Scientist: The target is a DUF4160 domain-containing protein from an Alphaproteobacteria bacterium: MRTKNATGPADHRVSRGPGRAGLGAEGQAGFEMANLRPERTGLPFVVFISQKGGARHDVRVKVARAPKVRPAEMVTVALRPSVRVVRGRLDPRDLDLLRHWLEINEQVIVDYWNGDIEYTEDALSALRQIEH

The starting design is an 88-residue minibinder: SEEEAFKEYSGEDEQEYYNLLGPLLPWTIENSEELKELAKKKLPGITIEELYDGGYSLNEAYNKFSEEEKEIIKKKFVELVLEAVKNQ

The predicted pose of the binder on its target:
């Protein structure tokens, strides 16, 4: 049996109150996230995608340059209305690479955020690498 | 204040707290003797390196802890972040 803690099923994501995790559970925010190593994305850094959980903002991803990530090294990037850094720093080349990857994967990342892709492994399987 | 420092680090609301803890779970464990001991009990045979490099799922690791243990992890994470931010 699988526990659903995402922000809902594929058709409609229903959040109660502050955007808790999805159906069935008590709405406890869970760790529905994936760390994406460079070999999965073609990017020169680690990307973290997640479900919405308790967020009150639109979809964001996190970036770290090394597997042993520390708080000072975490970068937060919003996807909409445009790809932009909202916390931390990325040099322009890294941001351009990330923007490209986010653009070709936007639907998967948004669907995972919204809980329309329920299982993390399904999101991982749908993501595409960039060529550079 | 500590609350203000964390809010400045985490942004505007608690969402960043949850999203930050996920990627920072292995860092949180590694930097707390209490959590290292807890992880030995709850994640037997799983190394901190595997948690960092994706050799073991962070979702699975976190969900091995009870709700009470998750609260301890969250509290320790906040404490460690505030200490790190204060000294940077």
């Amino acid at each position: 049996m699988r526990t659903k803690n995402a922000t809902g099923p594929a058709d409609h994501r229903v959040s109660r109150g502050p955007g808790r995790a999805g159906l069935g559970a008590e709405g406890q925010a869970g760790f529905e996230m994936a760390n994406l190593r460079p070999e999965r994305t073609g990017l020169p850094f680690v990307v973290f995608i997640s479900q919405k959980g308790g967020a009150r903002h639109d979809v964001r991803v996190k970036v770290a340059r090394a597997p042993k990530v520390r708080p000072a090294e975490m970068v937060t990037v919003a996807l909409r209305p445009s790809v932009r850094v909202v916390r931390g720093r990325l040099d322009p080349r890294d941001l351009d690479l990330l923007r490209h990857w986010l653009e070709i994967n936007e639907q998967v990342i948004v669907d995972y955020w919204n809980g329309d892709i329920e299982y993390t492994e399904d999101a991982l399987s749908a993501l595409r690498q960039i060529e550079h | 204040s500590e609350e203000e420092a964390f809010k400045e680090y985490s942004g505007e609301d608690e969402q960043e707290y949850y999203n930050l803890l996920g990627p920072l779970l292995p860092w949180t464990i590694e930097n707390s003797e209490e959590l290292k001991e807890l992880a030995k009990k709850k994640l037997p045979g799983i190394t901190i390196e595997e948690l960092y490099d994706g050799g073991y799922s962070l979702n699975e690791a976190y969900n091995k802890f009870s709700e009470e243990e998750k609260e301890i992890i969250k509290k320790k994470f906040v404490e460690l972040v505030l200490e790190a931010v204060k000294n940077q």

Where does it sit?

Colleague: Across target strands and loops offering nonpolar F31, M33, F48, V69 and M74, with helical P71 and basic K62 and K68 alongside. Binder helix 2 supplies many contacts, joined by helices 1, 4 and 5. Nothing here is measured; all structures and binding effects are computed.

Scientist: After L21M and Y62W together, how well does it bind?

Colleague: Probably better, so this becomes the working design. Binder position 21 loses steady contact with target F31, while W62 in helix 5 keeps tyrosine's packing there. The larger ring may suit that aromatic partner, but neither substitution can be credited alone.

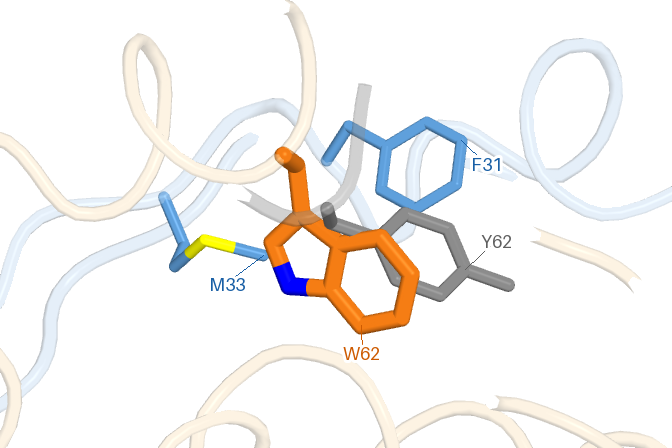
Y62W beside target F31 and M33, with the old side chain gray, the new one orange and target residues blue. Each close-up shows one of several predicted models, with close polar atoms joined by dashes; some don't hold up in repeat predictions, and the text doesn't count them.

Scientist: Is the N59V variant stronger or weaker than the working design?

Colleague: Neither; it is predicted to be on par. This helix 5 asparagine only grazes target F31, E32, M33 and T120. Valine still brushes F31 and M33 in a shifted pose.

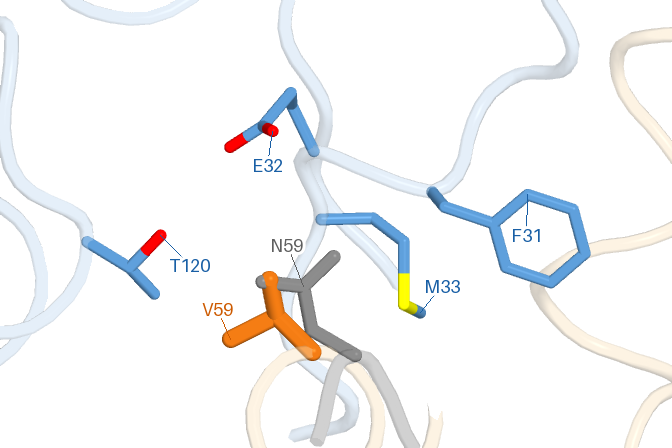
N59V with target F31, E32, M33 and T120.

Scientist: Does E8L leave binding intact?

Colleague: Yes, essentially untouched in the prediction. Neither side chain makes steady target contact from this spot in helix 1.

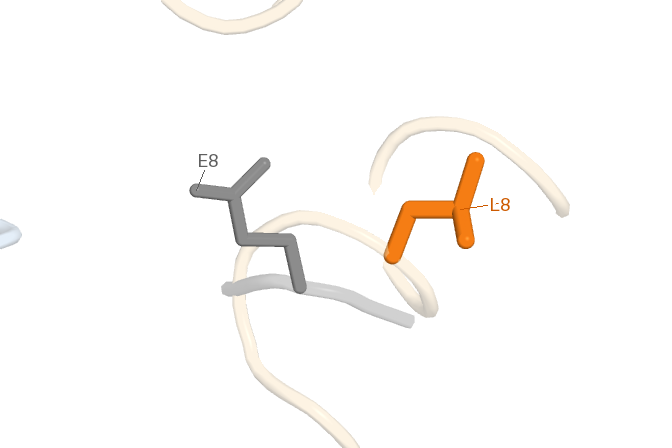
E8L, old binder overlaid on the new pose, with no target residue close enough to draw.

Scientist: Does Y9D bind more tightly?

Colleague: No, predicted binding is essentially unchanged. Helix 1 loses its packing on target P71 and A72, but the pose shifts and binder M21 and P23 reach target F31 and M74, perhaps compensating.

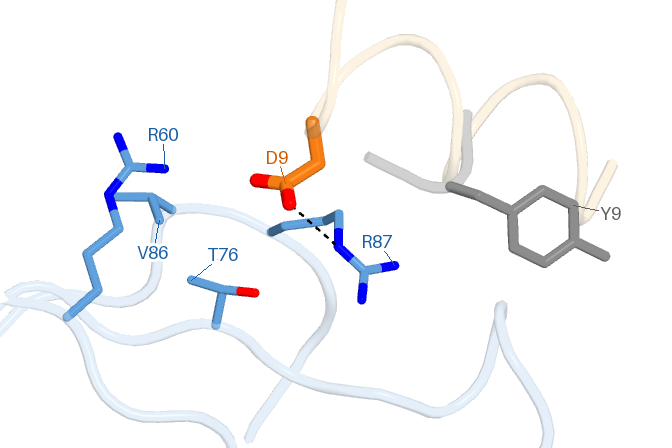
Y9D, old binder overlaid on the new pose, with target R60, T76, V86 and R87.

Scientist: Where does E30Y stand?

Colleague: Far behind the working design, by prediction. The helix 2 glutamate forms a salt bridge with target K68, which neutral tyrosine cannot. That loss may matter, though the variant's placement is too uncertain to read contacts from.

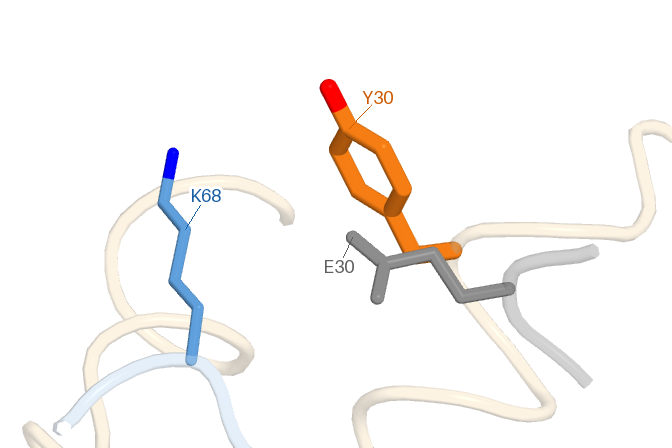
E30Y with target K68.

Scientist: Does Y9H hold the target more firmly?

Colleague: No, about as firmly in the model. Like aspartate, histidine gives up the packing on target P71 and A72 as the pose moves, so tyrosine seems dispensable here.

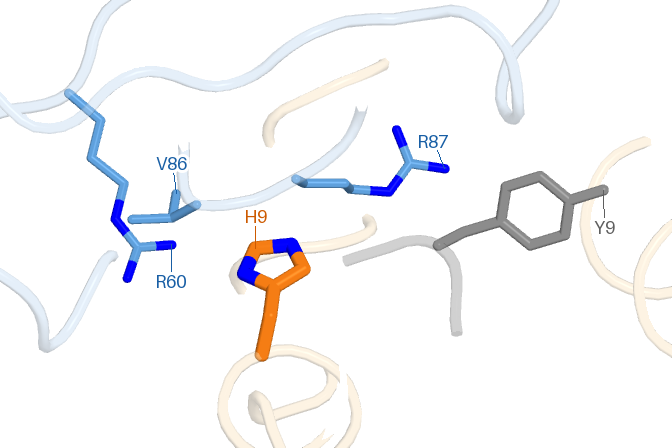
Y9H, old binder overlaid on the new pose, with target R60, V86 and R87.

Scientist: How well does it bind after L24F with E30R?

Colleague: Probably less well. In helix 2, phenylalanine keeps leucine's packing on target P71 and M74. Arginine still lies against target K68 but replaces the salt bridge with like charges. I suspect the charge, although the substitutions come together and the pose shifts.

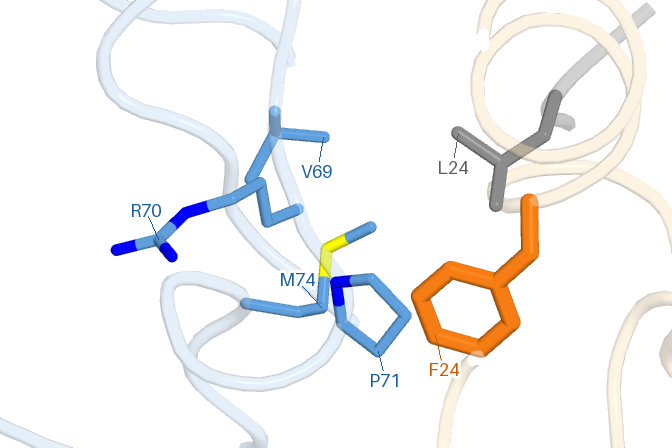
L24F with target V69, R70, P71 and M74.

Scientist: Is E8W stronger or weaker?

Colleague: About on par, by prediction. Glutamate has no steady partner, and even bulky tryptophan only skims target R87.

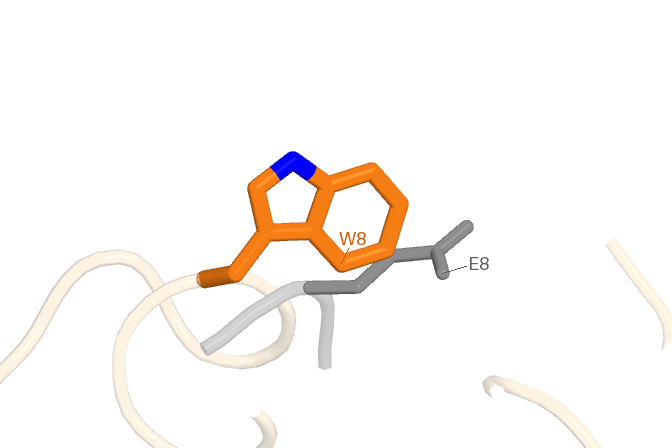
E8W, with no target residue close enough to draw.

Scientist: Does P23A leave binding intact?

Colleague: Yes, and it is predicted to improve it, so alanine joins the working design. Proline packs on target M33 and F48; alanine keeps F48. The pose shifts, bringing binder Q15 to target G54 and A55. Proline lacks the backbone NH for helical hydrogen bonding, so alanine may let helix 2 settle better.

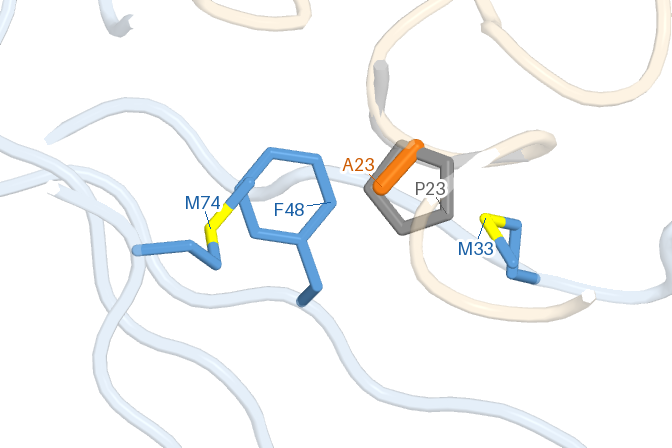
P23A with target M33, F48 and M74.

Scientist: Does L24K with N63K bind more tightly?

Colleague: No, predicted binding is far weaker. Binder L24 rests on target V69, P71 and M74; lysine loses V69 and brings charge to a nonpolar patch. In helix 5, position 63 goes from no steady contact to brushing target E32. Burying the charge at 24 is a plausible cost, but it isn't isolated.

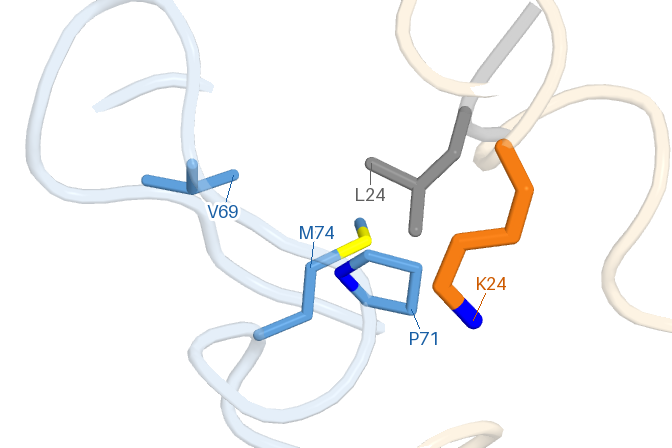
L24K with target V69, P71 and M74.

Scientist: Where does E8Y stand?

Colleague: Level with the working design in the model. Binder position 8 now has a backbone hydrogen bond to target R87, which tyrosine preserves.

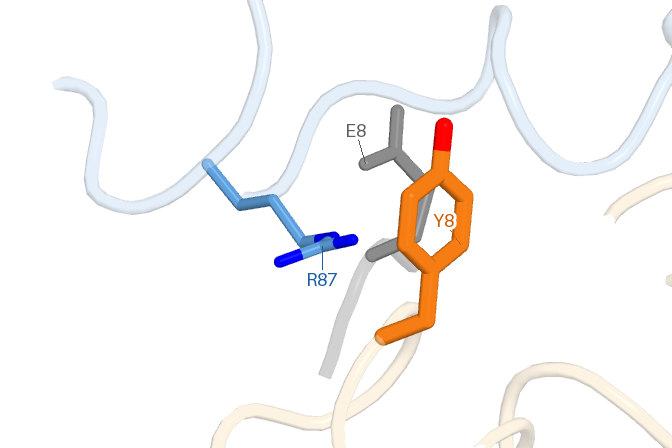
E8Y with target R87.

Scientist: Does E8Q hold the target more firmly?

Colleague: No, just as firmly, by prediction. The backbone bond to target R87 survives both the lost charge and a shift in pose, suggesting the side chain matters little.

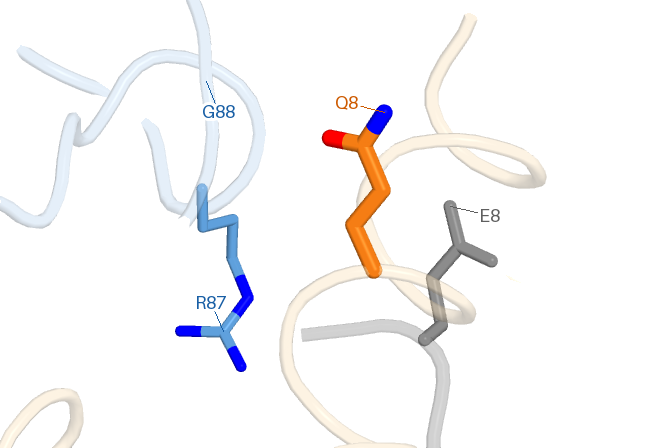
E8Q, old binder overlaid on the new pose, with target R87 and G88.

Scientist: After N59S, how well does it bind?

Colleague: Probably less well. Serine trades asparagine's glancing contacts for a hydrogen bond to the backbone of target M33, but the pose shifts and binder K74 leaves target F31. Since valine was tolerated on an earlier working design, serine may be too small, though the contacts don't settle it.

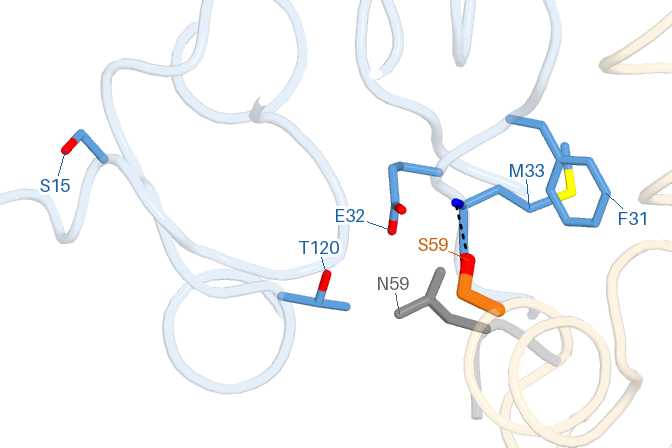
N59S with target S15, F31, E32, M33 and T120.

Scientist: Is L20D with D53A stronger or weaker?

Colleague: Weaker, in the prediction. In helix 2, position 20 swaps packing on target M74 for salt bridges with target K62 and R87. In helix 4, position 53 loses its salt bridge and backbone hydrogen bond with target R37, leaving alanine faintly touching N35 and R37. The pose moves too. The new charge pairs apparently don't repay the losses, but either substitution could be responsible.

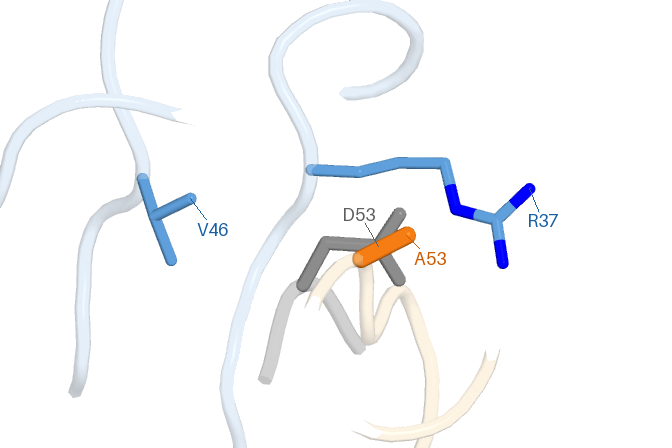
D53A with target R37 and V46.

Scientist: Does Y9F leave binding intact?

Colleague: Yes, and the predicted improvement is large, so it enters the working design. Phenylalanine keeps the packing on target P71 and the backbone bond to R87, while losing A72. Binder D13 gains a hydrogen bond to target R56's backbone, and binder L20 meets target K62. Dropping the hydroxyl may suit a nonpolar contact, but aspartate and histidine cost nothing earlier, and the contacts don't explain so large a gain.

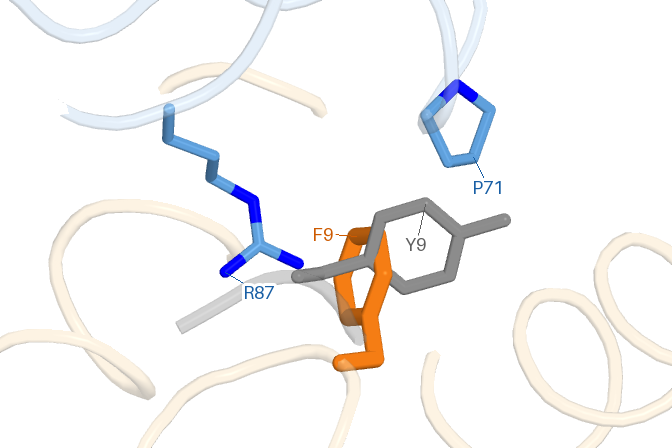
Y9F, old binder overlaid on the new pose, with target P71 and R87.

Scientist: Does G22R bind more tightly?

Colleague: No, binding is predicted to be weaker. Arginine packs on target F31 and M33, which glycine only grazes. However, its helix 2 neighbours Q15 and Y18 lose their contacts with the target's A29–G30 stretch, so the added bulk may crowd that loop away.

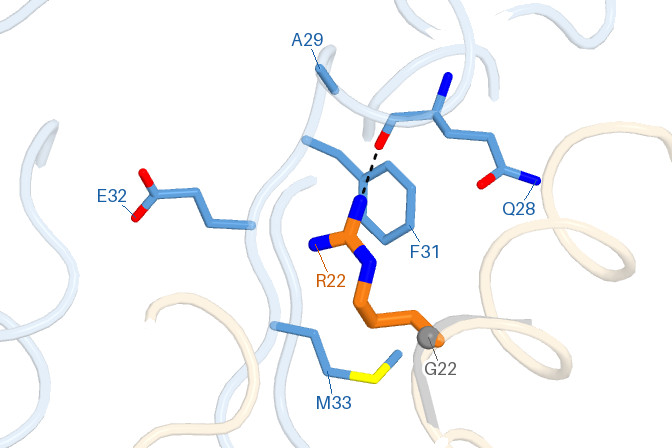
G22R with target Q28, A29, F31, E32 and M33.

Scientist: Where does E60S stand?

Colleague: Far behind, by prediction. The helix 5 glutamate packs on target M1; serine has no steady contact, and the pose shifts. That lost packing hardly explains such a drop.

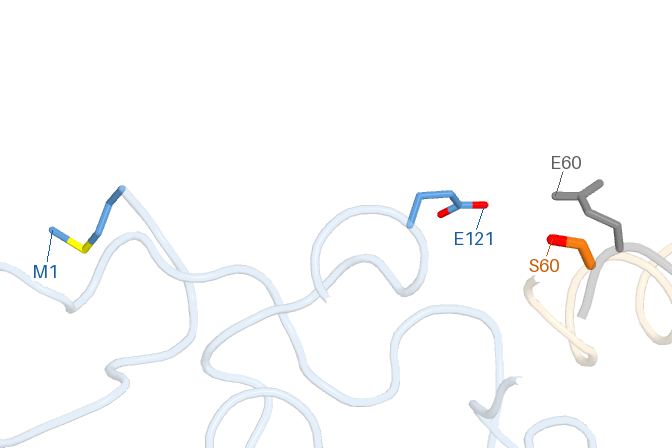
E60S with target M1 and E121.

Scientist: Does E3F hold the target more firmly?

Colleague: No, less firmly in the model. Neither residue steadily touches the target from helix 1, so the contacts offer no explanation.

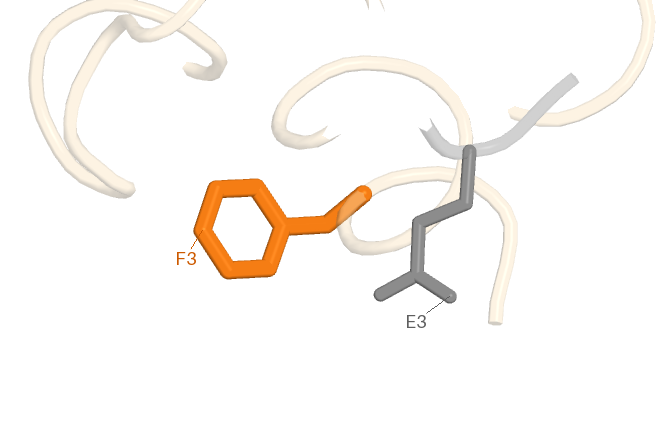
E3F, old binder overlaid on the new pose, with no target residue close enough to draw.

Scientist: Which design is best overall?

Colleague: The one carrying L21M, Y62W, P23A and Y9F, predicted to bind far better than the start, with a confidently modelled interface: SEEEAFKEFSGEDEQEYYNLMGALLPWTIENSEELKELAKKKLPGITIEELYDGGYSLNEAWNKFSEEEKEIIKKKFVELVLEAVKNQ

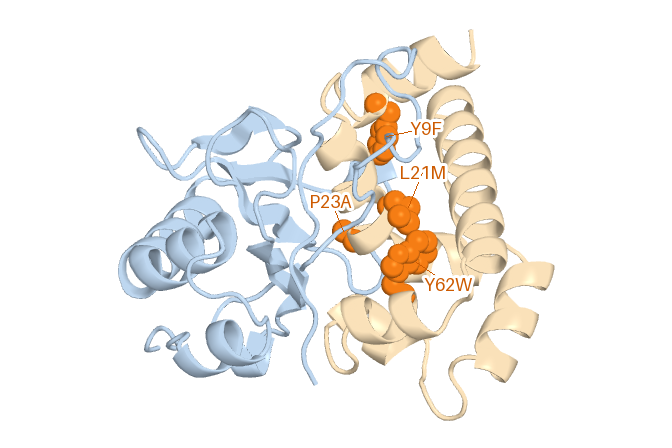
The final complex, target pale blue and binder pale orange, with side chains that differ from the start as orange spheres.

Scientist: What does this target want from a binder?

Colleague: The predictions favor nonpolar packing flanked by acidic residues. On the binder, that means phenylalanine at 9 against target P71, leucine at 24 against target V69, P71 and M74, and alanine rather than proline at 23 against target F48. Binder M21 and W62, favored as a pair, both meet target F31 in the final model. Binder W27 and L58 add packing on target P71 and M33 respectively, though neither is varied.

Binder E16 pairs with target K62, E30 and E49 with target K68, and D53 with target R37; only E30 and D53 are varied, and every variant replacing them fares worse. The predictions also favor keeping binder G22, E60 and E3, while position 8 accepts varied side chains. They argue against serine at binder position 59 and, less certainly because those substitutions come paired, against charge at 20 or 24. An extra contact or salt bridge is no guarantee of better predicted binding.